# Reading a binding surface, swap by swap: a minibinder for a LytTR-type protein

Our target was an HTH LytTR-type domain-containing protein from Lactobacillaceae, or possibly one domain of it. The site spread across strands, loops and helices, and it offered an acidic edge, exposed aromatic rings and a basic patch.

Here is the target sequence: MKVDFKQDSQLDDDEINVLVSAKELTPEVIELLSMLQNVSIQNDNYIPINTNNRVQIISVDDIVGIEIFENELNIYTTSEHFVTTGTLKEMYEKLKKHHFVQISKSAIINIDHLNYMETAFSGNMTLFLSNDIKLHASRKYLPGLKKSLRM

And here is the starting binder, a helical protein of 66 residues: SVEYFLQLSDEELREKTSEPEEFLMRELRYVLQNGEPIDDVIDDAEMMADEDPEILEVLEELKEMQ

The predicted pose of the binder on its target:
């Protein structure tokens, strides 16, 4: 079995493409694909967050919501509040395989942590999340949120 | 004014504006910081102006920025 590395600048920063090439789909190839898939699943459950000179390892299941506030990523969890740099778009791409949904231009939530919603101004909603966290959902994003809740 | 509001921090916006004004101004700040067009912010302001008349002045200023 031959293993090589190819740098591909078109991929996202954390993205890895694995191409398995063989003459036929053999049991050995199937086992290799299963092993590779298991590695990817384990890597998706935790996110490293840089804060000052520390790297915080955060379980995705503990993340309640994320918003841009004061031009920084604010990560609200079931226990702590973390602040880091970065874009909401990049963070959402890392989390989109989980039950995360965008609720406004500047905020995403984990729908597993949504307790209830109340009407706010102009058809927007106030979302009441775990750990007494409150975030506003924009009217424009409510259809996507409601669709995710039907899962 | 929109120009004045853009100089405020998010905390100051929350203290000095109504909830609809804060929402729009944070949305505007977000799209400007990411180099996105303000068209969606104007659309939101137009929808909000019927129920929240304090938005009318903000809406007119946003249209002038286009």

Let me walk you across the starting complex. Binder residues Asp10, Glu11 and Arg14, on helix 2, met the target around Phe69 and Glu70. Helix 3 stretched from target Phe121 to Lys105 and Asn71. On helix 4, binder Asp40 paired with target Lys105 and Lys140, while Met48 lay against Phe121 and Ser122.

Every structure and outcome I describe was predicted by computation, and none was measured in an assay. A script chose the swaps, applying each set to the best design so far, which I call the parent sequence.

## F23M/E27Q/Y30E

We began on helix 3 with F23M/E27Q/Y30E, and the modelled interface deteriorated sharply. Binder Phe23 had rested against target Phe121 and Ser138, and Glu27 against Lys105. Binder Tyr30 had covered target Ile68, Lys105 and Ser106 and hydrogen-bonded to the Lys105 backbone. The new design could not be placed reliably. Losing aromatic surface was a plausible cause, though no single swap could be blamed.

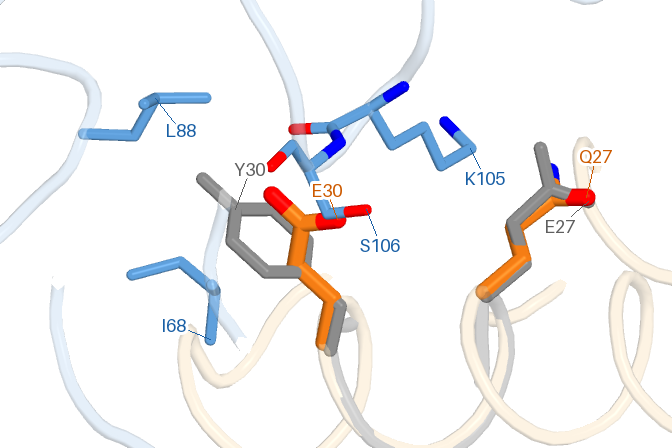
Y30E and E27Q overlaid on the parent's pose near target Ile68, Leu88, Lys105 and Ser106, with old side chains gray, new ones orange and target residues blue. These views use one predicted model apiece and draw its polar contacts as dashes; the text counts only contacts that most of the models share.

## D44E

With D44E, on helix 4, the modelled interface held about level. Binder Asp44 had only grazed target Lys140, whereas the longer glutamate lay against it and hydrogen-bonded to Ser138. Other contacts appeared along helix 3, but binder Glu51 lost its bond to the target Ser122 backbone. Gains and losses may have cancelled, and the swap was not kept.

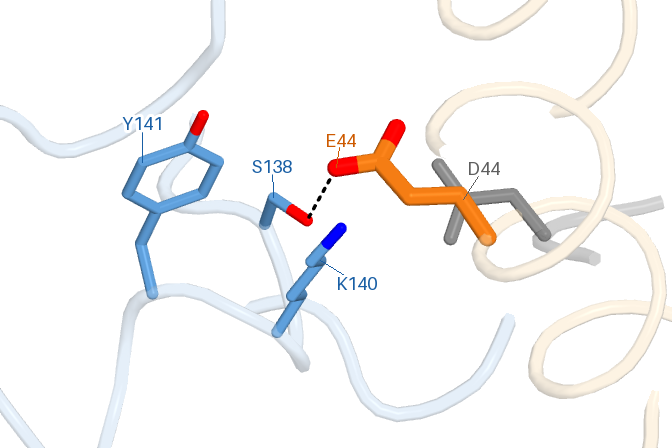
D44E beside target Ser138, Lys140 and Tyr141.

## D10N

D10N alone made the modelled interface deteriorate severely. Binder Asp10 had nestled against target Phe69 and Glu70, forming hydrogen bonds with Glu70 that involved both backbones. You might expect that removing a negative charge beside a glutamate would help, yet asparagine left no dependable binding position. My inference is that the carboxylate's strength as a hydrogen-bond acceptor outweighed the repulsion.

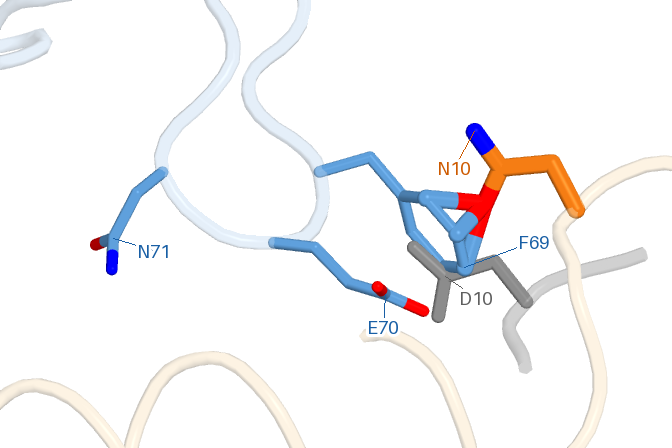
D10N with target Phe69, Glu70 and Asn71.

## D10S/E11D/E19H

Next came D10S/E11D/E19H, and the modelled interface again deteriorated greatly. Binder Asp10 and Glu11 had both bonded to target Glu70, while Glu19, on helix 3, had leaned on target Phe121. No convincing complex remained. Given the previous design, losing Asp10 may have been enough.

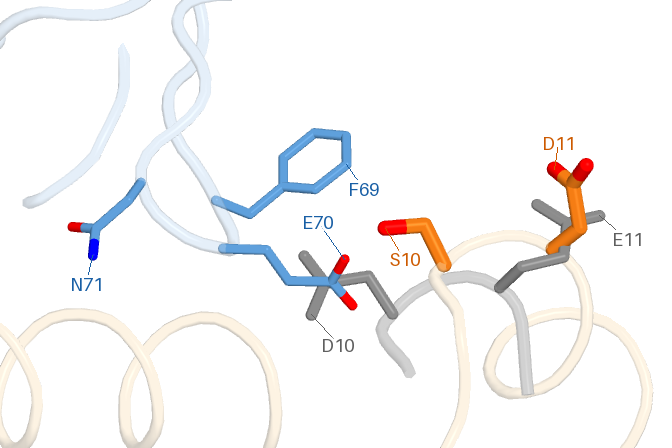
D10S and E11D near target Phe69, Glu70 and Asn71.

## D10E/Q33R

Under D10E/Q33R, the modelled interface deteriorated. Binder Arg33 touched target Asn71, as the glutamine had. Binder Glu10 still met target Phe69 and Glu70, but the hydrogen bonds from positions 10 and 11 vanished, as did the contact of binder Arg14 with Phe69. The longer acid seemed to keep the repulsion while spoiling the fit, although Arg33 may have contributed.

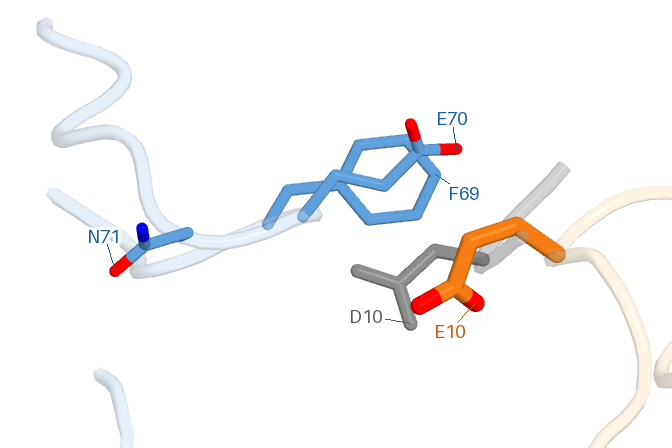
D10E alongside target Phe69, Glu70 and Asn71.

## S9N/E11N/P20K

The design carrying S9N/E11N/P20K showed a large deterioration of the modelled interface. In the parent sequence, loop residue Ser9 had brushed target Glu70, the Glu11 backbone had bonded to it, and Pro20 had sat against target Phe121. Afterwards the binder's position was uncertain. A charged lysine may have suited that ring poorly, but the swaps were not separated.

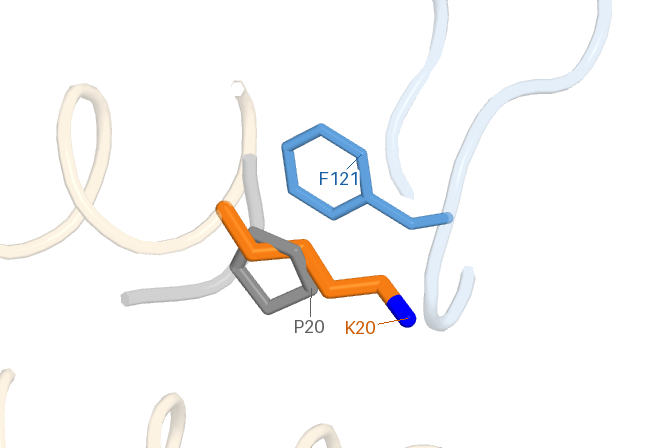
P20K next to target Phe121.

## R29K

With R29K, on helix 3, the modelled interface improved, and this design became the parent sequence. Neither arginine nor lysine made a lasting contact with the target, so the contacts did not explain the gain. The swap preserved the positive charge and may have acted within the binder.

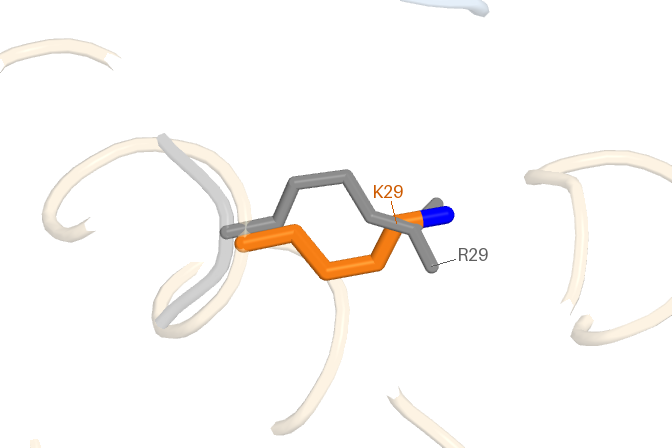
R29K, with no target residue close enough to be drawn.

## E19R/D40Y

E19R/D40Y followed, and the modelled interface deteriorated steeply. Binder Glu19 had touched target Phe121, and Asp40 had formed salt bridges with target Lys105 and Lys140, which tyrosine cannot make. The design found no reliable placement. Either reversing the first charge or removing the second could have been responsible.

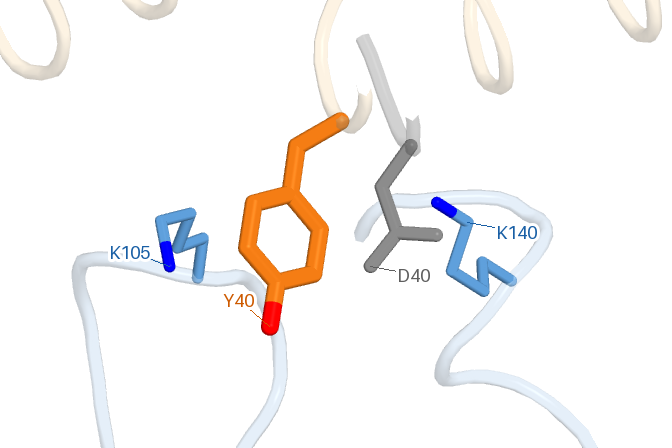
D40Y with target Lys105 and Lys140.

## D10L/Q33E

For D10L/Q33E, the deterioration of the modelled interface was large. Leucine had no side-chain group to reproduce the bonding of binder Asp10 to target Glu70, and position 33 gained a charge where glutamine had met target Asn71. No trustworthy complex emerged, which fitted the earlier sensitivity of position 10 without isolating it.

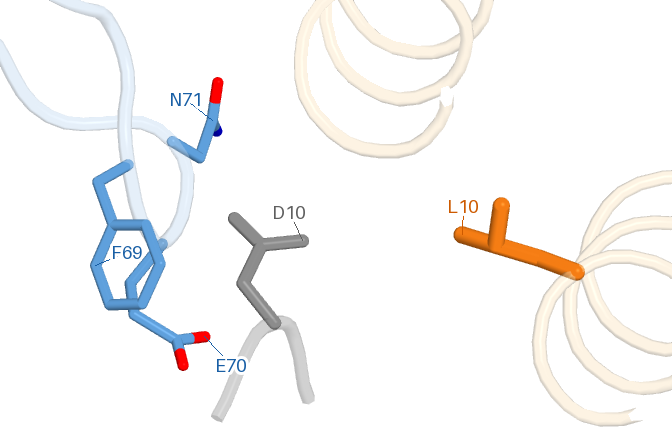
D10L overlaid on the parent's pose, near target Phe69, Glu70 and Asn71.

## I55V

I55V left the modelled interface essentially unchanged. This helix 5 position had no persistent target contact before or after, and a slightly smaller hydrophobic side chain was apparently tolerated. The parent sequence kept its isoleucine.

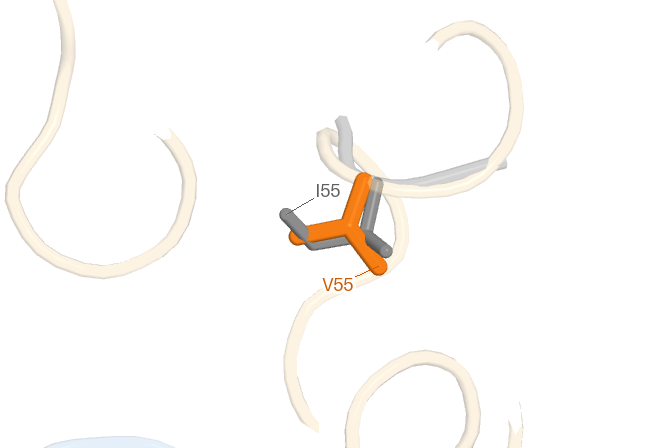
I55V, with no target residue within drawing distance.

## E11H/R14L

Back on helix 2, E11H/R14L caused the modelled interface to deteriorate. Binder His11 kept the backbone hydrogen bond to target Glu70, Leu14 still lay against target Phe69, and Ser9 even gained a bond to Glu70. The contacts therefore gave no clear reason. Perhaps the original charged residues supported the helix, or arginine better complemented this acidic edge.

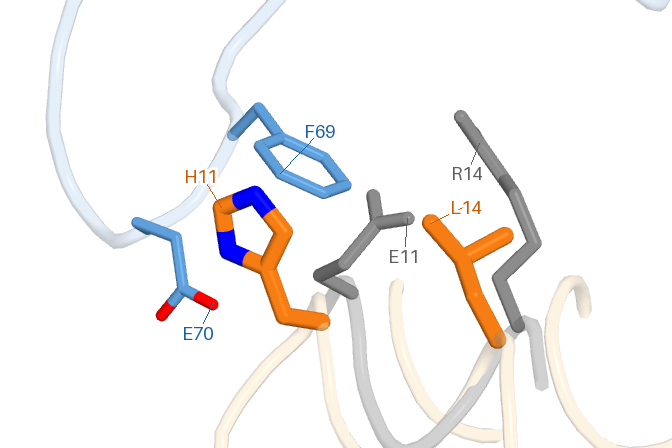
E11H and R14L beside target Phe69 and Glu70.

## S9H/D40W/D52W

With S9H/D40W/D52W, the modelled interface deteriorated drastically. Binder Ser9 had skimmed target Glu70, Asp40 had paired with target Lys105 and Lys140, and loop residue Asp52 had hydrogen-bonded to target Ser122. The design had no well-defined position. Bulky rings were probably poor substitutes for small acids at these polar contacts, though their separate costs were unknown.

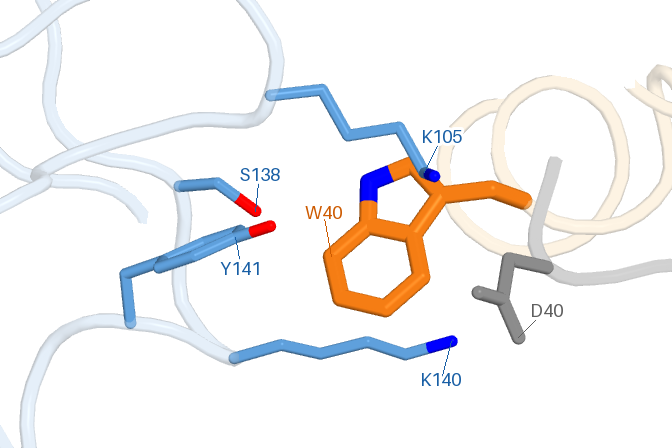
D40W among target Lys105, Ser138, Lys140 and Tyr141.

## F23D/M48I

F23D/M48I brought a deterioration in the modelled interface. Binder Phe23 had spanned target Phe121, His136 and Ser138; aspartate kept Phe121 and hydrogen-bonded to His136, but lost Ser138. Binder Ile48 retained Phe121 while giving up methionine's contact with target Ser122. The reduced packing seemed to outweigh the polar gains, which included a salt bridge from binder Glu36 to target Lys105.

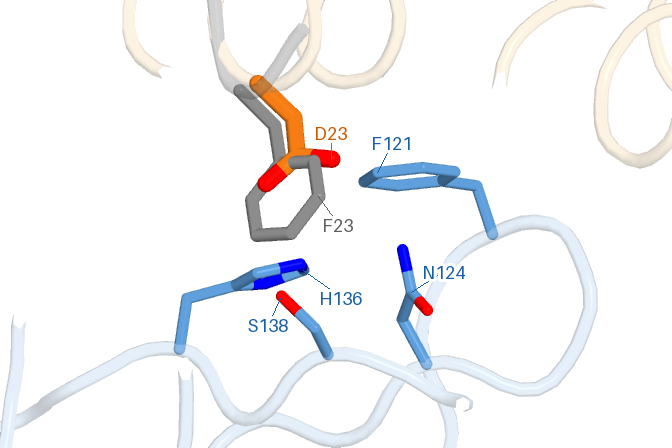
F23D with target Phe121, Asn124, His136 and Ser138.

## D44E on the R29K background

D44E then returned, now alongside Lys29, and the modelled interface stayed much the same. In this parent sequence, Asp44 already had a salt bridge to target Lys140. Glutamate traded it for a hydrogen bond to target Ser138 while still touching the lysine. That looked like an even exchange, and it was not carried forward.

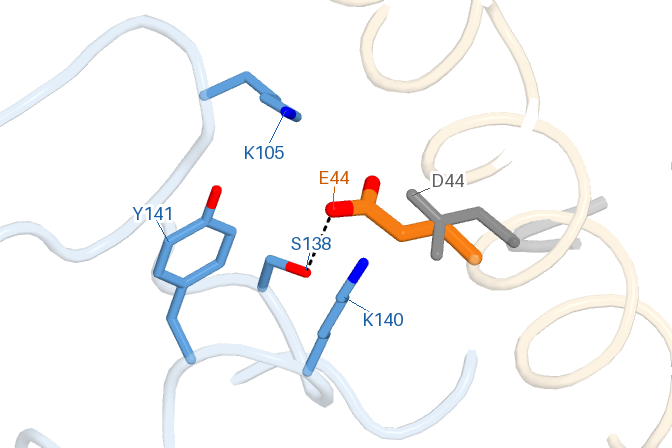
D44E near target Lys105, Ser138, Lys140 and Tyr141.

## E19R

On its own, E19R made the modelled interface deteriorate sharply. Binder Glu19 had simply rested against target Phe121, yet arginine left no credible placement. That contact hardly explained so large an effect, although the reversed charge or added bulk might have. Notice that this swap was sufficient to account for the E19R/D40Y result, so the cost of Tyr40 remained unknown.

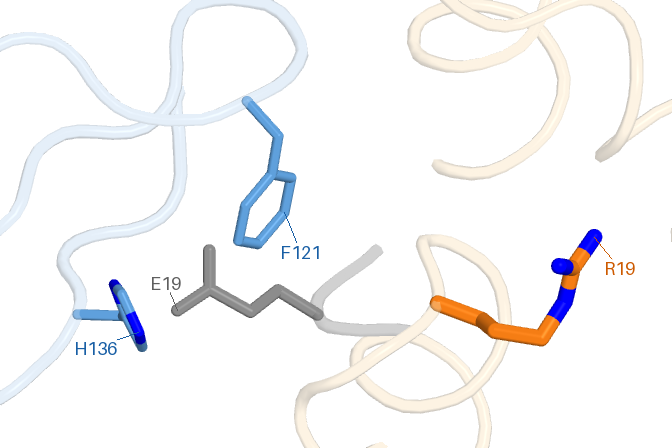
E19R overlaid on the parent's pose, beside target Phe121 and His136.

## P20G/D44E

When P20G/D44E came together, the modelled interface improved, and both swaps entered the parent sequence. Binder Gly20 only grazed target Phe121 and Ser122, where proline had pressed on Phe121. Binder Glu44 again reached target Ser138. Elsewhere, binder Glu27 gained hydrogen bonds to target Ser104 and the Lys105 backbone, while Tyr30 lost its packing against Lys105 and Ser106.

Because D44E alone had been neutral on the same parent, glycine appeared to matter, by itself or in partnership. Removing the rigid proline may have let helix 3 settle differently.

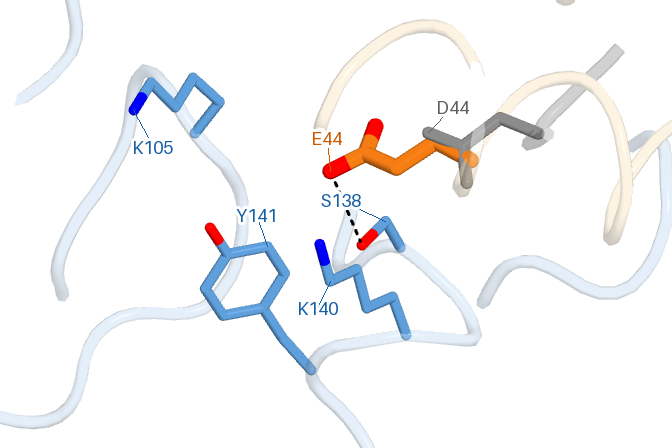
D44E surrounded by target Lys105, Ser138, Lys140 and Tyr141.

## M25L/I55V/L62I

After M25L/I55V/L62I, the modelled interface deteriorated greatly. None of these positions, on helices 3 and 5, held the target steadily before or after, although Ile55 had brushed target Ser122. Yet binder Glu19 moved from target Phe121 to Lys134 and His136, Tyr30 lost a bond to the target Leu88 backbone, and Gln33 lost its packing against target Asn71. I suspect that repacking inside the binder altered how its surface was presented.

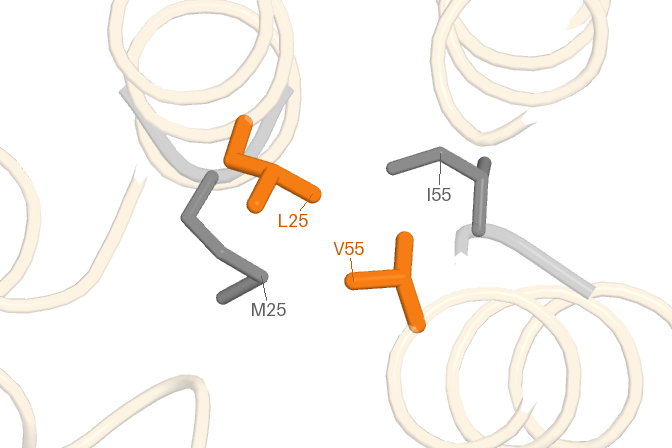
I55V and M25L, with the old binder overlaid on the new pose and no target residue near enough to draw.

## L8F/T17V/L62I

After L8F/T17V/L62I, the modelled interface improved, giving a new parent sequence. Loop positions 8 and 17 and helix 5 position 62 all lacked stable target contacts, before and after. Elsewhere, binder Arg26 and Glu27 gained hydrogen bonds to target Ser106, while Arg26 lost its salt bridge to target Glu67 and Phe23 left target His136. More hydrophobic loop residues may have steadied the fold, but no swap could be credited individually.

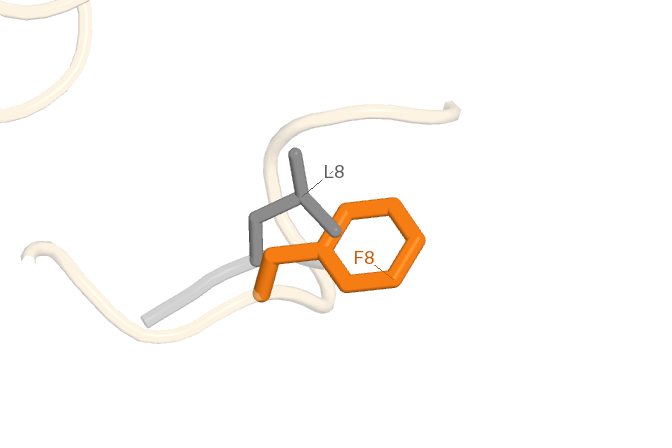
L8F, with no target residue close enough to appear.

## N34D/D40L/D43E

With N34D/D40L/D43E, the modelled interface deteriorated severely. Binder Asn34 had hydrogen-bonded to target Asn71. On helix 4, Asp40 had formed salt bridges with target Lys105 and Lys140, and Asp43 with Lys140. The design could no longer be positioned with confidence. Leucine facing those lysines was a natural suspect, though the other swaps could have shared the blame.

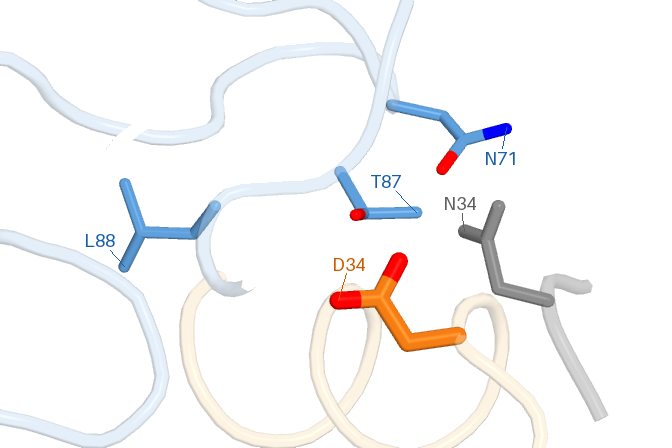
N34D overlaid on the parent's pose, near target Asn71, Thr87 and Leu88.

## L8F/T17V/P20G/R29K/D44E/L62I

The best design overall carried L8F/T17V/P20G/R29K/D44E/L62I. Its modelled interface had improved greatly over the start and was predicted with confidence.

Here is its sequence: SVEYFLQFSDEELREKVSEGEEFLMRELKYVLQNGEPIDDVIDEAEMMADEDPEILEVLEEIKEMQ

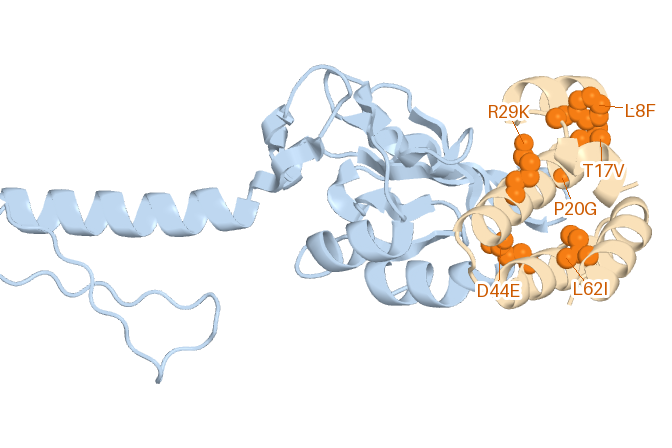
The whole final complex, with the target pale blue, the binder pale orange and side chains that differ from the start as orange spheres.

So what did this target want from a binder? At the target's Phe69 and Glu70 edge, the predictions favored aspartate at binder position 10, apparently for its short reach and hydrogen bonding, with Glu11 and Arg14 retained. Around target Phe121, they favored binder Glu19, an aromatic Phe23 and a flexible, hydrophobic Met48, with room for glycine at 20. In the middle, polar binder residues Arg26 and Glu27 bonded to target Ser106, the Tyr30 ring covered target Ile68, and the amides Gln33 and Asn34 met target Asn71.

Facing target Lys105, Arg139 and Lys140, the favored binder surface was acidic: Glu36, Asp40, Asp43, Glu44 and Glu51, with Met47 adding packing.

The clearest things to avoid were asparagine at binder position 10 and arginine at 19, each damaging by itself. The predictions also disfavored hydrophobic or aromatic residues at 40 and loss of the rings at 23 and 30, though only combined swaps tested these. Finally, binder positions away from the target moved the modelled interface in both directions, so even conservative swaps there could not be assumed harmless.